Biochemist: What is the starting design, and how does it sit? It is a 94-residue minibinder against a PhnB-like domain-containing protein from Gammaproteobacteria.

Target: MLMNAYLTFDGNCEEAFRYYAEVLRGELPALMRFADAPGCEDMPADMKNRIIHVRLEVDGHVLMGSDASPQCGTYEGVKGCSITLNVDSKAEARRIFEALGKGGKVTMPLEQTFWAVLFGALEDRFGVPWLINCEKEA

Starting binder: GEAEIDRLERELLEAIRRNAAPYEVAEHFRRVVRALWRAIVRLEASGDDSRAARELAERHARRAQPLIIAFFLFADDNAENPDMQRLLRELKAR

This is the structural model for those sequences.
């Protein structure tokens, strides 16, 4: 069994996932627009460049996403969950935390806790909440 | 109507479940997604801004999302299938 998150955005999914691939040093093996999909010939014009499906791969782990259509109602962001990154070194934890937090909001500064050498929380500029956890001294 | 969309949805999910050929699954996907989007576009073009019309359009749009996810998970599971690769290339070229 595998468990993977699927994120929904409000038109900025491509910008978000390209940034995640850069920061996390991952790949985007799938990136499809609504215009690229079967049956989408009659859809509203403002949907055509929106992302219907994207897949990010980082070290064998998978994150997926898409853009909601405006017809789905008000986009409320990612609520009630966070994506946790368990990072192997303090240097990487600091780098990733600073990068993902750029233009966003730090909700817990990246500091030592009783369980982690470094732990922090942020909401990035795309509305995605992240936890950065490093339990290794390296 | 919604009954026809229900049937088209079931046909797509059944094709995915039996791991049908990529072009067959894509045709089922095309049919249900086209029906949903045509319904939304007709509501928007009608000029009906009632709450009922907006809620119906929203319901169709929300219904499309899990079907889109199902199709692209099928495509990801078949990423090494030459017919799937060819299908995705043809879609991007149009």
């Amino acid at each position: 069994m595998l468990m993977n998150a699927y994120l929904t955005f409000d038109g900025n999914c491509e910008e978000a996932f390209r940034y995640y691939a850069e920061v996390l040093r991952g790949e985007l093996p799938a990136l499809m627009r609504f215009a690229d999909a079967p049956g989408c010939e009659d859809m509203p014009a403002d949907m055509k460049n929106r992302i219907i499906h994207v897949r990010l791969e980082v070290d064998g782990h998978v994150l997926m996403g898409s853009d909601a259509s405006p017809q789905c109602g008000t986009y409320e962001g990612v609520k009630g969950c966070s994506i946790t990154l368990n990072v192997d070194s303090k240097a990487e934890a600091r780098r990733i935390f600073e990068a993902l937090g750029k233009g966003g909001k730090v909700t817990m500064p990246l500091e030592q806790t009783f369980w982690a050498v470094l732990f922090g929380a942020l909401e990035d500029r795309f509305g995605v909440p992240w936890l950065i956890n490093c339990e290794k001294e390296a | 109507g919604e009954a026809e969309i229900d049937r088209l949805e079931r046909e797509l999910l059944e094709a995915i479940r039996r791991n049908a050929a990529p072009y067959e699954v894509a045709e089922h996907f095309r049919r249900v997604v086209r029906a949903l989007w045509r319904a939304i576009v007709r509501l928007e073009a009608s000029g009906d801004d009632s709450r009922a019309a907006r809620e119906l359009a929203e319901r169709h749009a929300r219904r499309a999302q899990p079907l889109i996810i199902a199709f692209f998970l099928f495509a990801d599971d078949n990423a090494e299938n030459p017919d799937m690769q060819r299908l995705l290339r043809e879609l991007k070229a149009r």

Structural biologist: All structures and binding effects here come from prediction, not laboratory measurement. The binder's helix 2 lies along the target's loop around P38 and G39. Helix 3 runs from the target's Q71 and C72 across strands carrying Y6, I52, H53, R55 and M64. Helix 4 and the tail return to the P38 region. Each step mutates the baseline, the best design so far.

Biochemist: Is the binder predicted to bind better with R62K?

Structural biologist: No, about the same, so the baseline stays. In helix 3, arginine rests against the target's C72 and hydrogen-bonds to its backbone. Lysine keeps only the packing, suggesting that bond is dispensable.

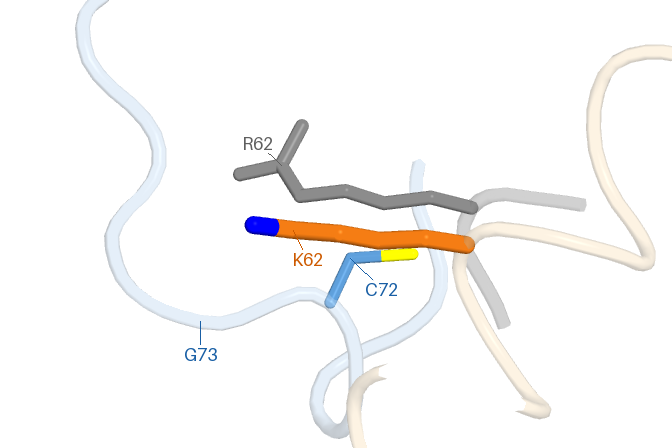
R62K near the target's C72 and G73, with the old side chain gray, the new one orange and target residues blue. Here and below, any dashes link polar atoms that lie close in one sampled model; the text goes by what most predictions agree on, which may be fewer bonds.

Biochemist: How would you categorise F71Y?

Structural biologist: Affinity-reducing, by prediction. Either ring on helix 3 meets the target's P38, but the surrounding contacts shift, and the binder's I69 and F72 lose the target's Y6 and H53, respectively. The added hydroxyl may fit poorly at this nonpolar contact.

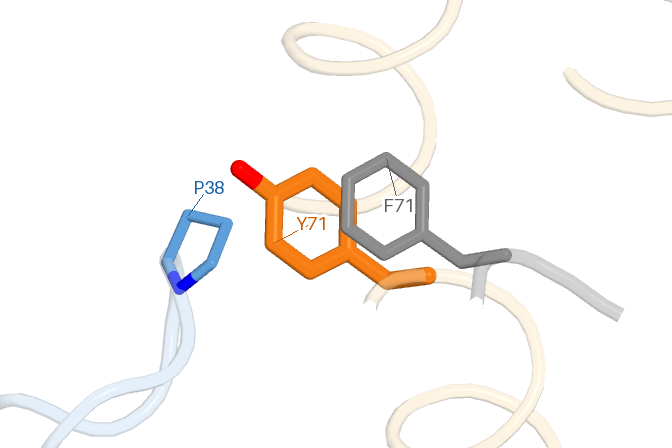
F71Y by the target's P38, with the old binder laid onto the new pose.

Biochemist: Does R94Q reduce predicted affinity?

Structural biologist: No, it seems steady, and R94 stays. This terminal arginine hydrogen-bonds to the target's A37 backbone and forms a salt bridge with its E41. Glutamine makes no lasting contact, so those links appear optional.

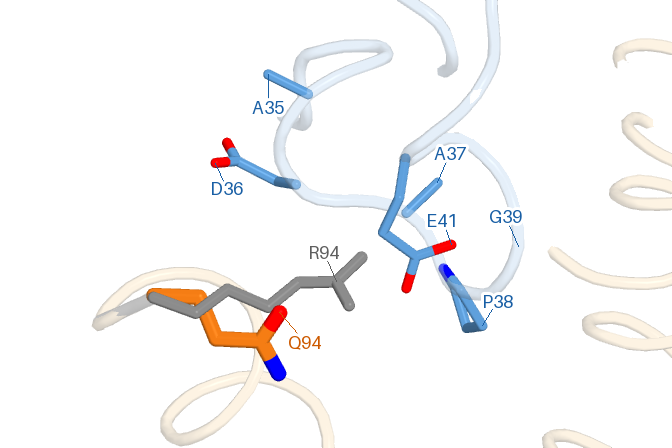
R94Q beside the target's A35 to G39 and E41.

Biochemist: What does L91V do to target engagement?

Structural biologist: Probably no change, so L91 remains. Leucine in helix 4 touches the target's P38, while valine reaches D36 and A37 too. Small losses, including the binder's K92 bond to the target's L31 backbone, may offset that.

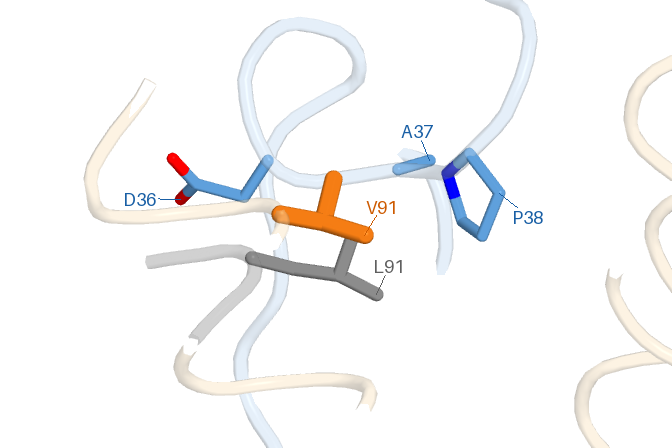
L91V with the target's D36, A37 and P38.

Biochemist: Which way does R30Y shift predicted affinity?

Structural biologist: Sharply downward. Arginine in helix 2 lies against the target's P38 and G39. With tyrosine no reliable pose emerges, so I can only suggest that a rigid ring fits this loop less well than a long, flexible chain.

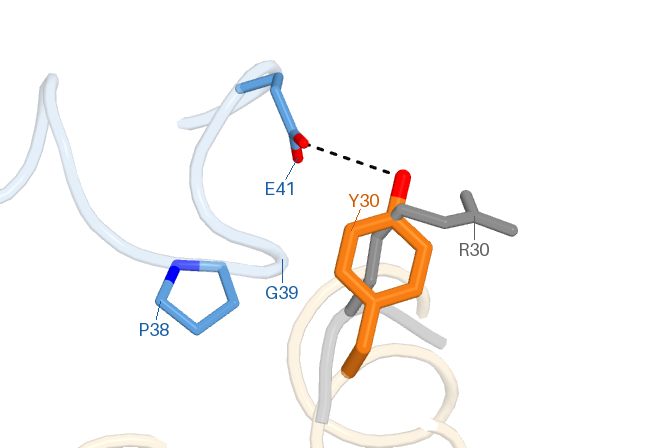
R30Y near the target's P38, G39 and E41.

Biochemist: Should R30Q+Q65Y+K92W give better affinity than the baseline?

Structural biologist: No, far poorer in the prediction. Binder Q30 keeps the target's P38 but loses G39. Y65, in helix 3, preserves a hydrogen bond to the target's T8. In helix 4, W92 packs against the target's A30 and L31, giving up lysine's bond to the L31 backbone and its contacts with M32 and D36. The binder's D76 also loses its bond to the target's H53. No single mutation can be blamed.

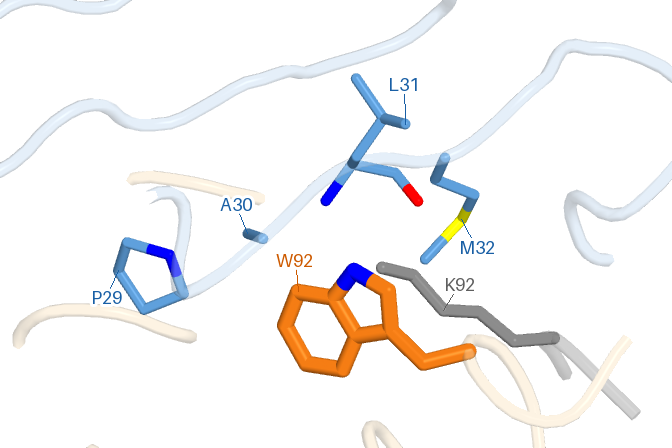
K92W by the target's P29 to M32, with the old binder laid onto the new pose.

Biochemist: Does the binder bind better with A57R?

Structural biologist: Yes, it is predicted to, and this becomes the baseline. Both residues, on helix 3, only graze the target's Q71, and the binder's W37 loses the target's M47. The contacts don't explain the gain.

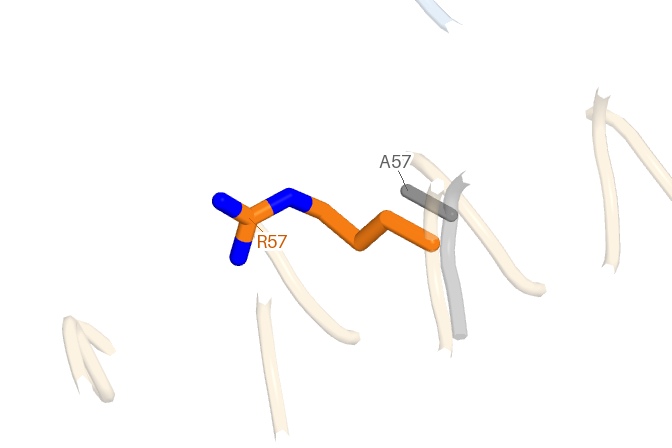
A57R, with no target residue close enough to draw.

Biochemist: Which category does A61L fall into?

Structural biologist: Affinity-reducing, as modelled. Alanine in helix 3 nestles against the target's Q71 and C72. Leucine meets S69 instead, while the binder's W37 loses Q71 and its E58 loses C72. This spot probably has room only for something small.

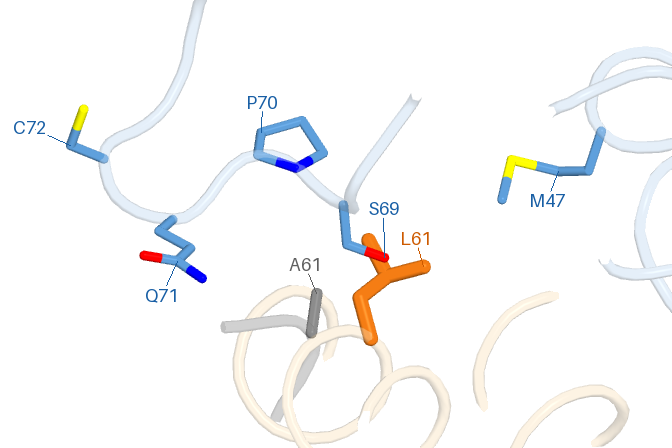
A61L among the target's M47 and S69 to C72.

Biochemist: Does R57S+L91M+R94A lower affinity?

Structural biologist: Yes, predicted affinity decreases. Binder S57, like arginine, just brushes the target's Q71. M91 adds the target's M32 and D36 to its P38 contact, while A94 loses the backbone bonds to A35 and A37 and the E41 salt bridge. Removing the helpful R57 may contribute, but the effects can't be separated.

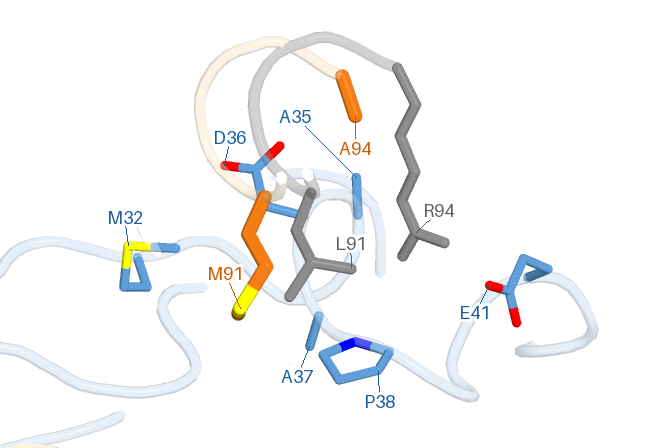
L91M+R94A with the target's M32, A35 to P38 and E41.

Biochemist: What consequence do you expect from D76E?

Structural biologist: Probably weaker engagement. Both acids on helix 3 hydrogen-bond to the target's H53 and pair with its R55. Farther away, the binder's W37 and E58 lose their contacts with the target's Q71 to G73. The longer chain may keep its partners by displacing the binder.

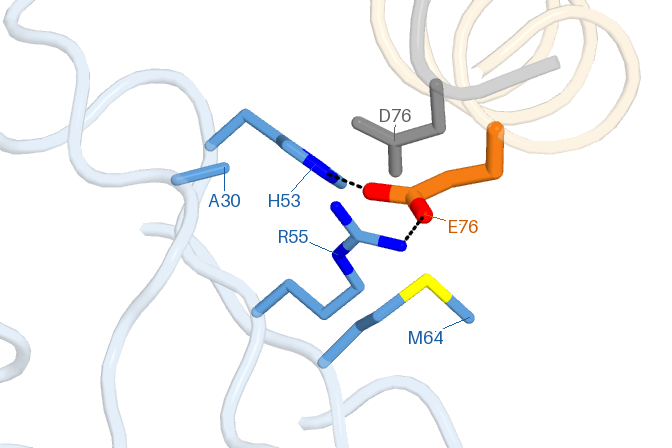
D76E with the target's A30, H53, R55 and M64.

Biochemist: In which direction does L73Y move affinity?

Structural biologist: Downward, with a large predicted drop. Both side chains on helix 3 pack against the target's M64, so the contacts reveal little. A bulky ring with a polar tip may suit that methionine less well than leucine does.

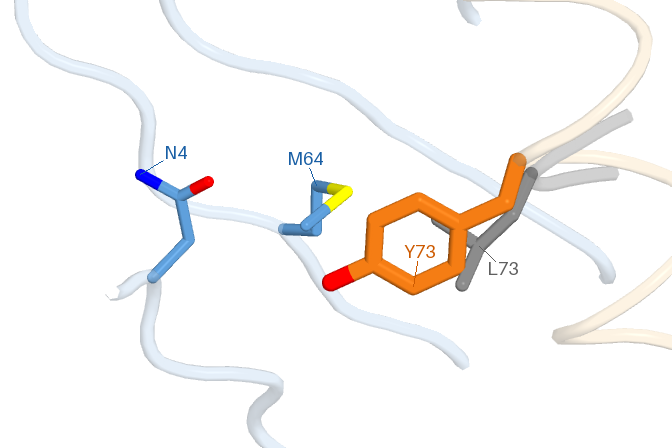
L73Y near the target's N4 and M64.

Biochemist: Is E44A expected to beat the baseline's affinity?

Structural biologist: No, it is predicted to be poorer. Glutamate in helix 2 only skims the target's Q71, and alanine has no stable contact. However, the binder's A61 loses Q71 and its E58 and R62 also lose contacts nearby, so glutamate may help seat this region.

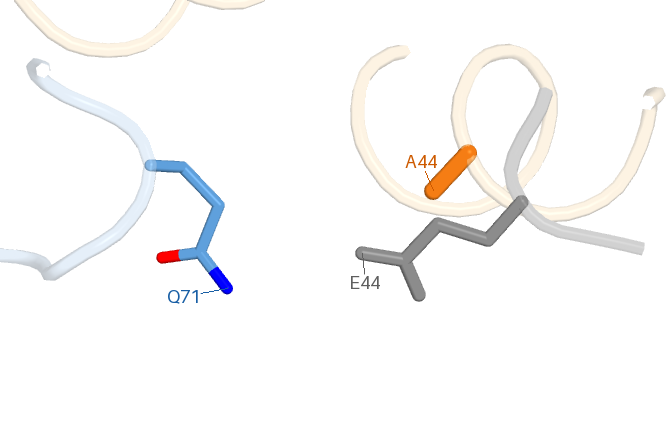
E44A beside the target's Q71.

Biochemist: Would the binder bind better with R94F?

Structural biologist: No, much worse by prediction, with no trustworthy pose. Phenylalanine cannot reproduce arginine's bonds to the target's A35 and A37 backbone or its E41 salt bridge. Since glutamine is tolerated without such links, the hydrophobic ring itself may be the problem.

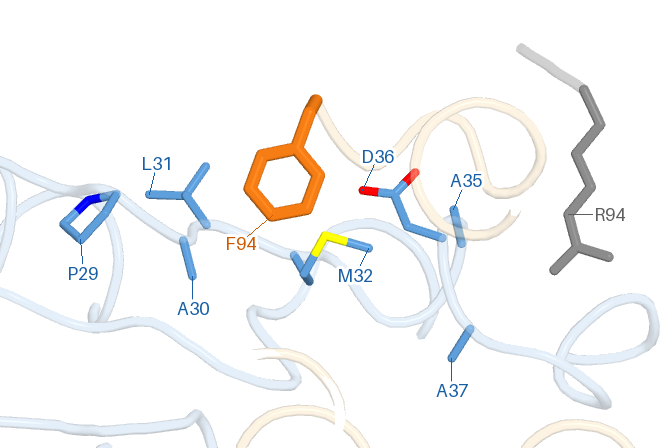
R94F near the target's P29 to M32 and A35 to A37, with the variant laid onto the earlier design's pose.

Biochemist: How do you classify I68L?

Structural biologist: Affinity-enhancing in the prediction, and it joins R57 in the baseline. Isoleucine in helix 3 touches the target's I52, whereas leucine also reaches F34, A37 and C40. Branching farther from the backbone seems to fill this hydrophobic patch better. The binder's Q65 also gains a bond to the target's D67 backbone.

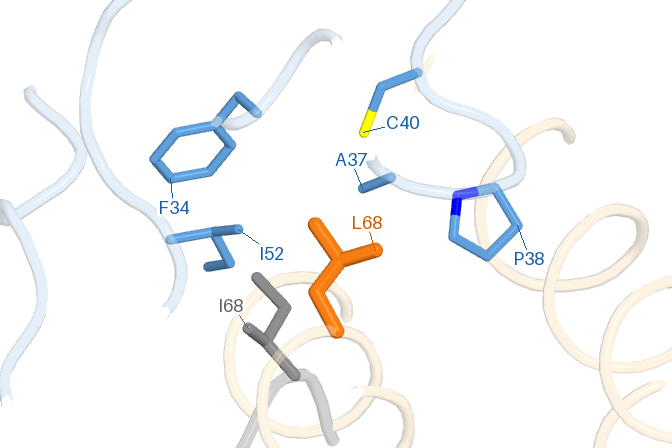
I68L among the target's F34, A37, P38, C40 and I52.

Biochemist: Does L91N reduce affinity?

Structural biologist: Yes, computed affinity falls. Leucine packs against the target's P38, but asparagine hardly reaches it or D36. Given that valine is tolerated, this position probably needs a nonpolar surface against the proline.

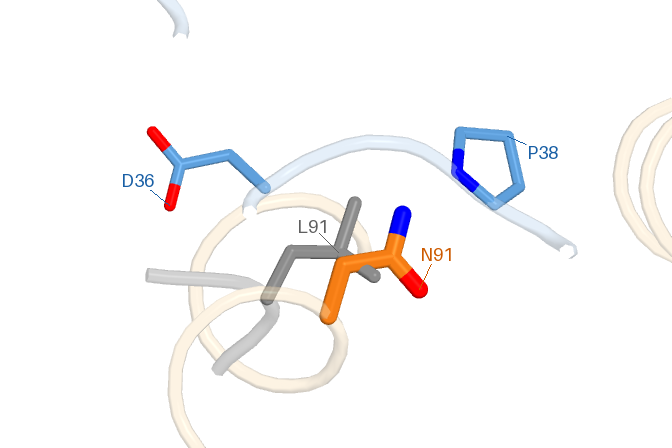
L91N by the target's D36 and P38.

Biochemist: What should V41A mean for engagement?

Structural biologist: Probably no change, so V41 stays. Valine in helix 2 is at the fringe of the target's D42, and alanine loses that touch. The binder's R38 salt bridge to D42 goes too, apparently at little cost.

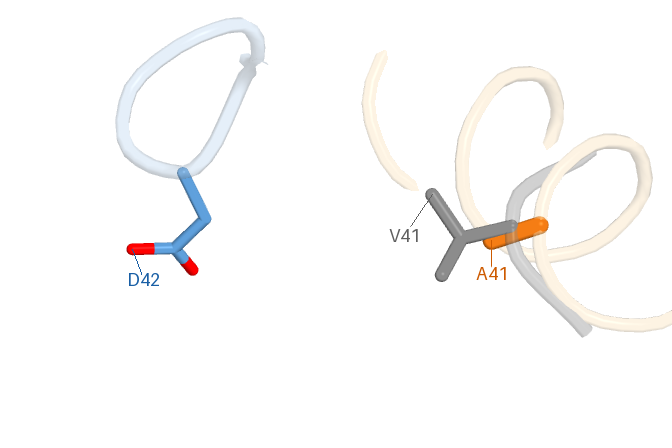
V41A near the target's D42.

Biochemist: Which way does P66D push affinity?

Structural biologist: Upward; affinity likely rises, and D66 enters the baseline. Neither residue holds a contact with the target, but the binder's E58 regains the target's C72 and G73, and its L68 reaches P38. Proline cannot donate a backbone hydrogen bond, so replacing it may let helix 3 settle better.

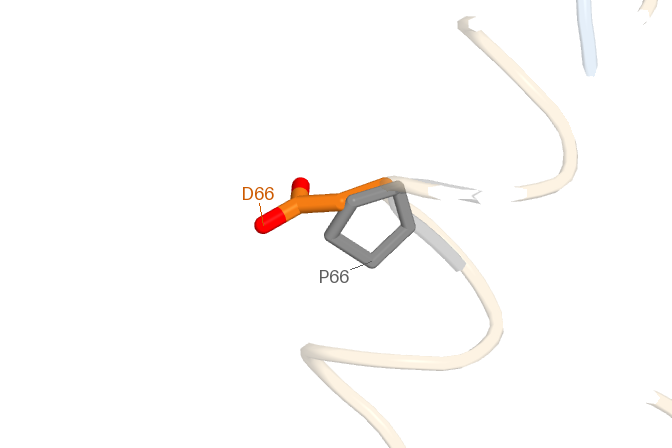
P66D, with no target residue near enough to draw.

Biochemist: Does F29A+V41R+R51P give better affinity than the baseline?

Structural biologist: Yes, better predicted affinity, and all three are kept. In helix 2, A29 packs against the target's P38, which phenylalanine by now only grazes. Neither position 41 nor position 51, in helix 3, steadily touches the target before or after. Binder Q65 gains the target's F34 and R94 gains a bond to its A35 backbone, while binder L68 loses F34 and P38. Which mutation helps is unresolved.

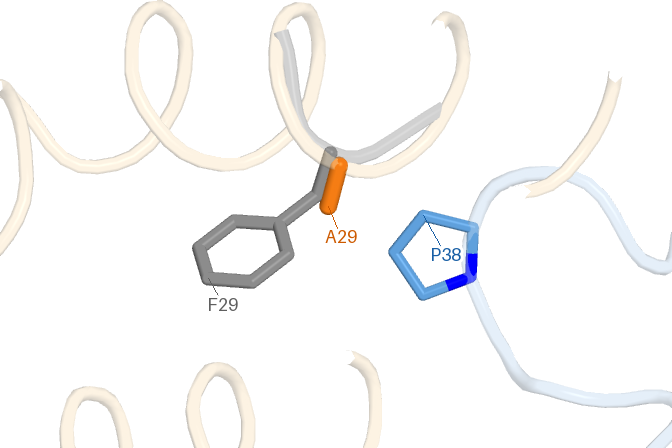
F29A beside the target's P38.

Biochemist: Which design is best overall?

Structural biologist: That last one, carrying F29A+V41R+R51P+A57R+P66D+I68L. It is predicted to bind far better than the start, with a confidently modelled interface.

Final binder: GEAEIDRLERELLEAIRRNAAPYEVAEHARRVVRALWRAIRRLEASGDDSPAARELRERHARRAQDLLIAFFLFADDNAENPDMQRLLRELKAR

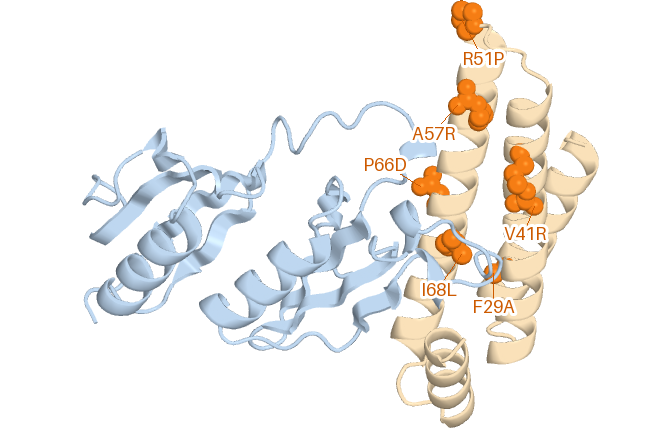
The final complex, with the target pale blue, the binder pale orange and side chains that differ from the start as orange spheres.

Biochemist: So what does this target want from a binder?

Structural biologist: The predictions favor a closely fitted, largely nonpolar helix 3. That means small A61 against the target's Q71 and C72, L68 against its A37 and I52, F71 against its P38, and L73 against its M64. The binder's I69 and F72 extend that surface and Q65 bonds to the target's S66 and nearby backbone, though none is varied alone. A short acid, binder D76, suits the target's H53 and R55.

Around the target's P38, the predictions favor keeping binder R30 and a nonpolar leucine or valine at 91. Away from the main contacts, they favor R57, E44 and aspartate over proline at 66, while lysine at 62 and glutamine at 94 are tolerated. They argue against aromatic rings at binder positions 30, 73 and 94, a hydroxyl on the ring at 71, bulk at 61, a longer acid at 76 and a polar amide at 91.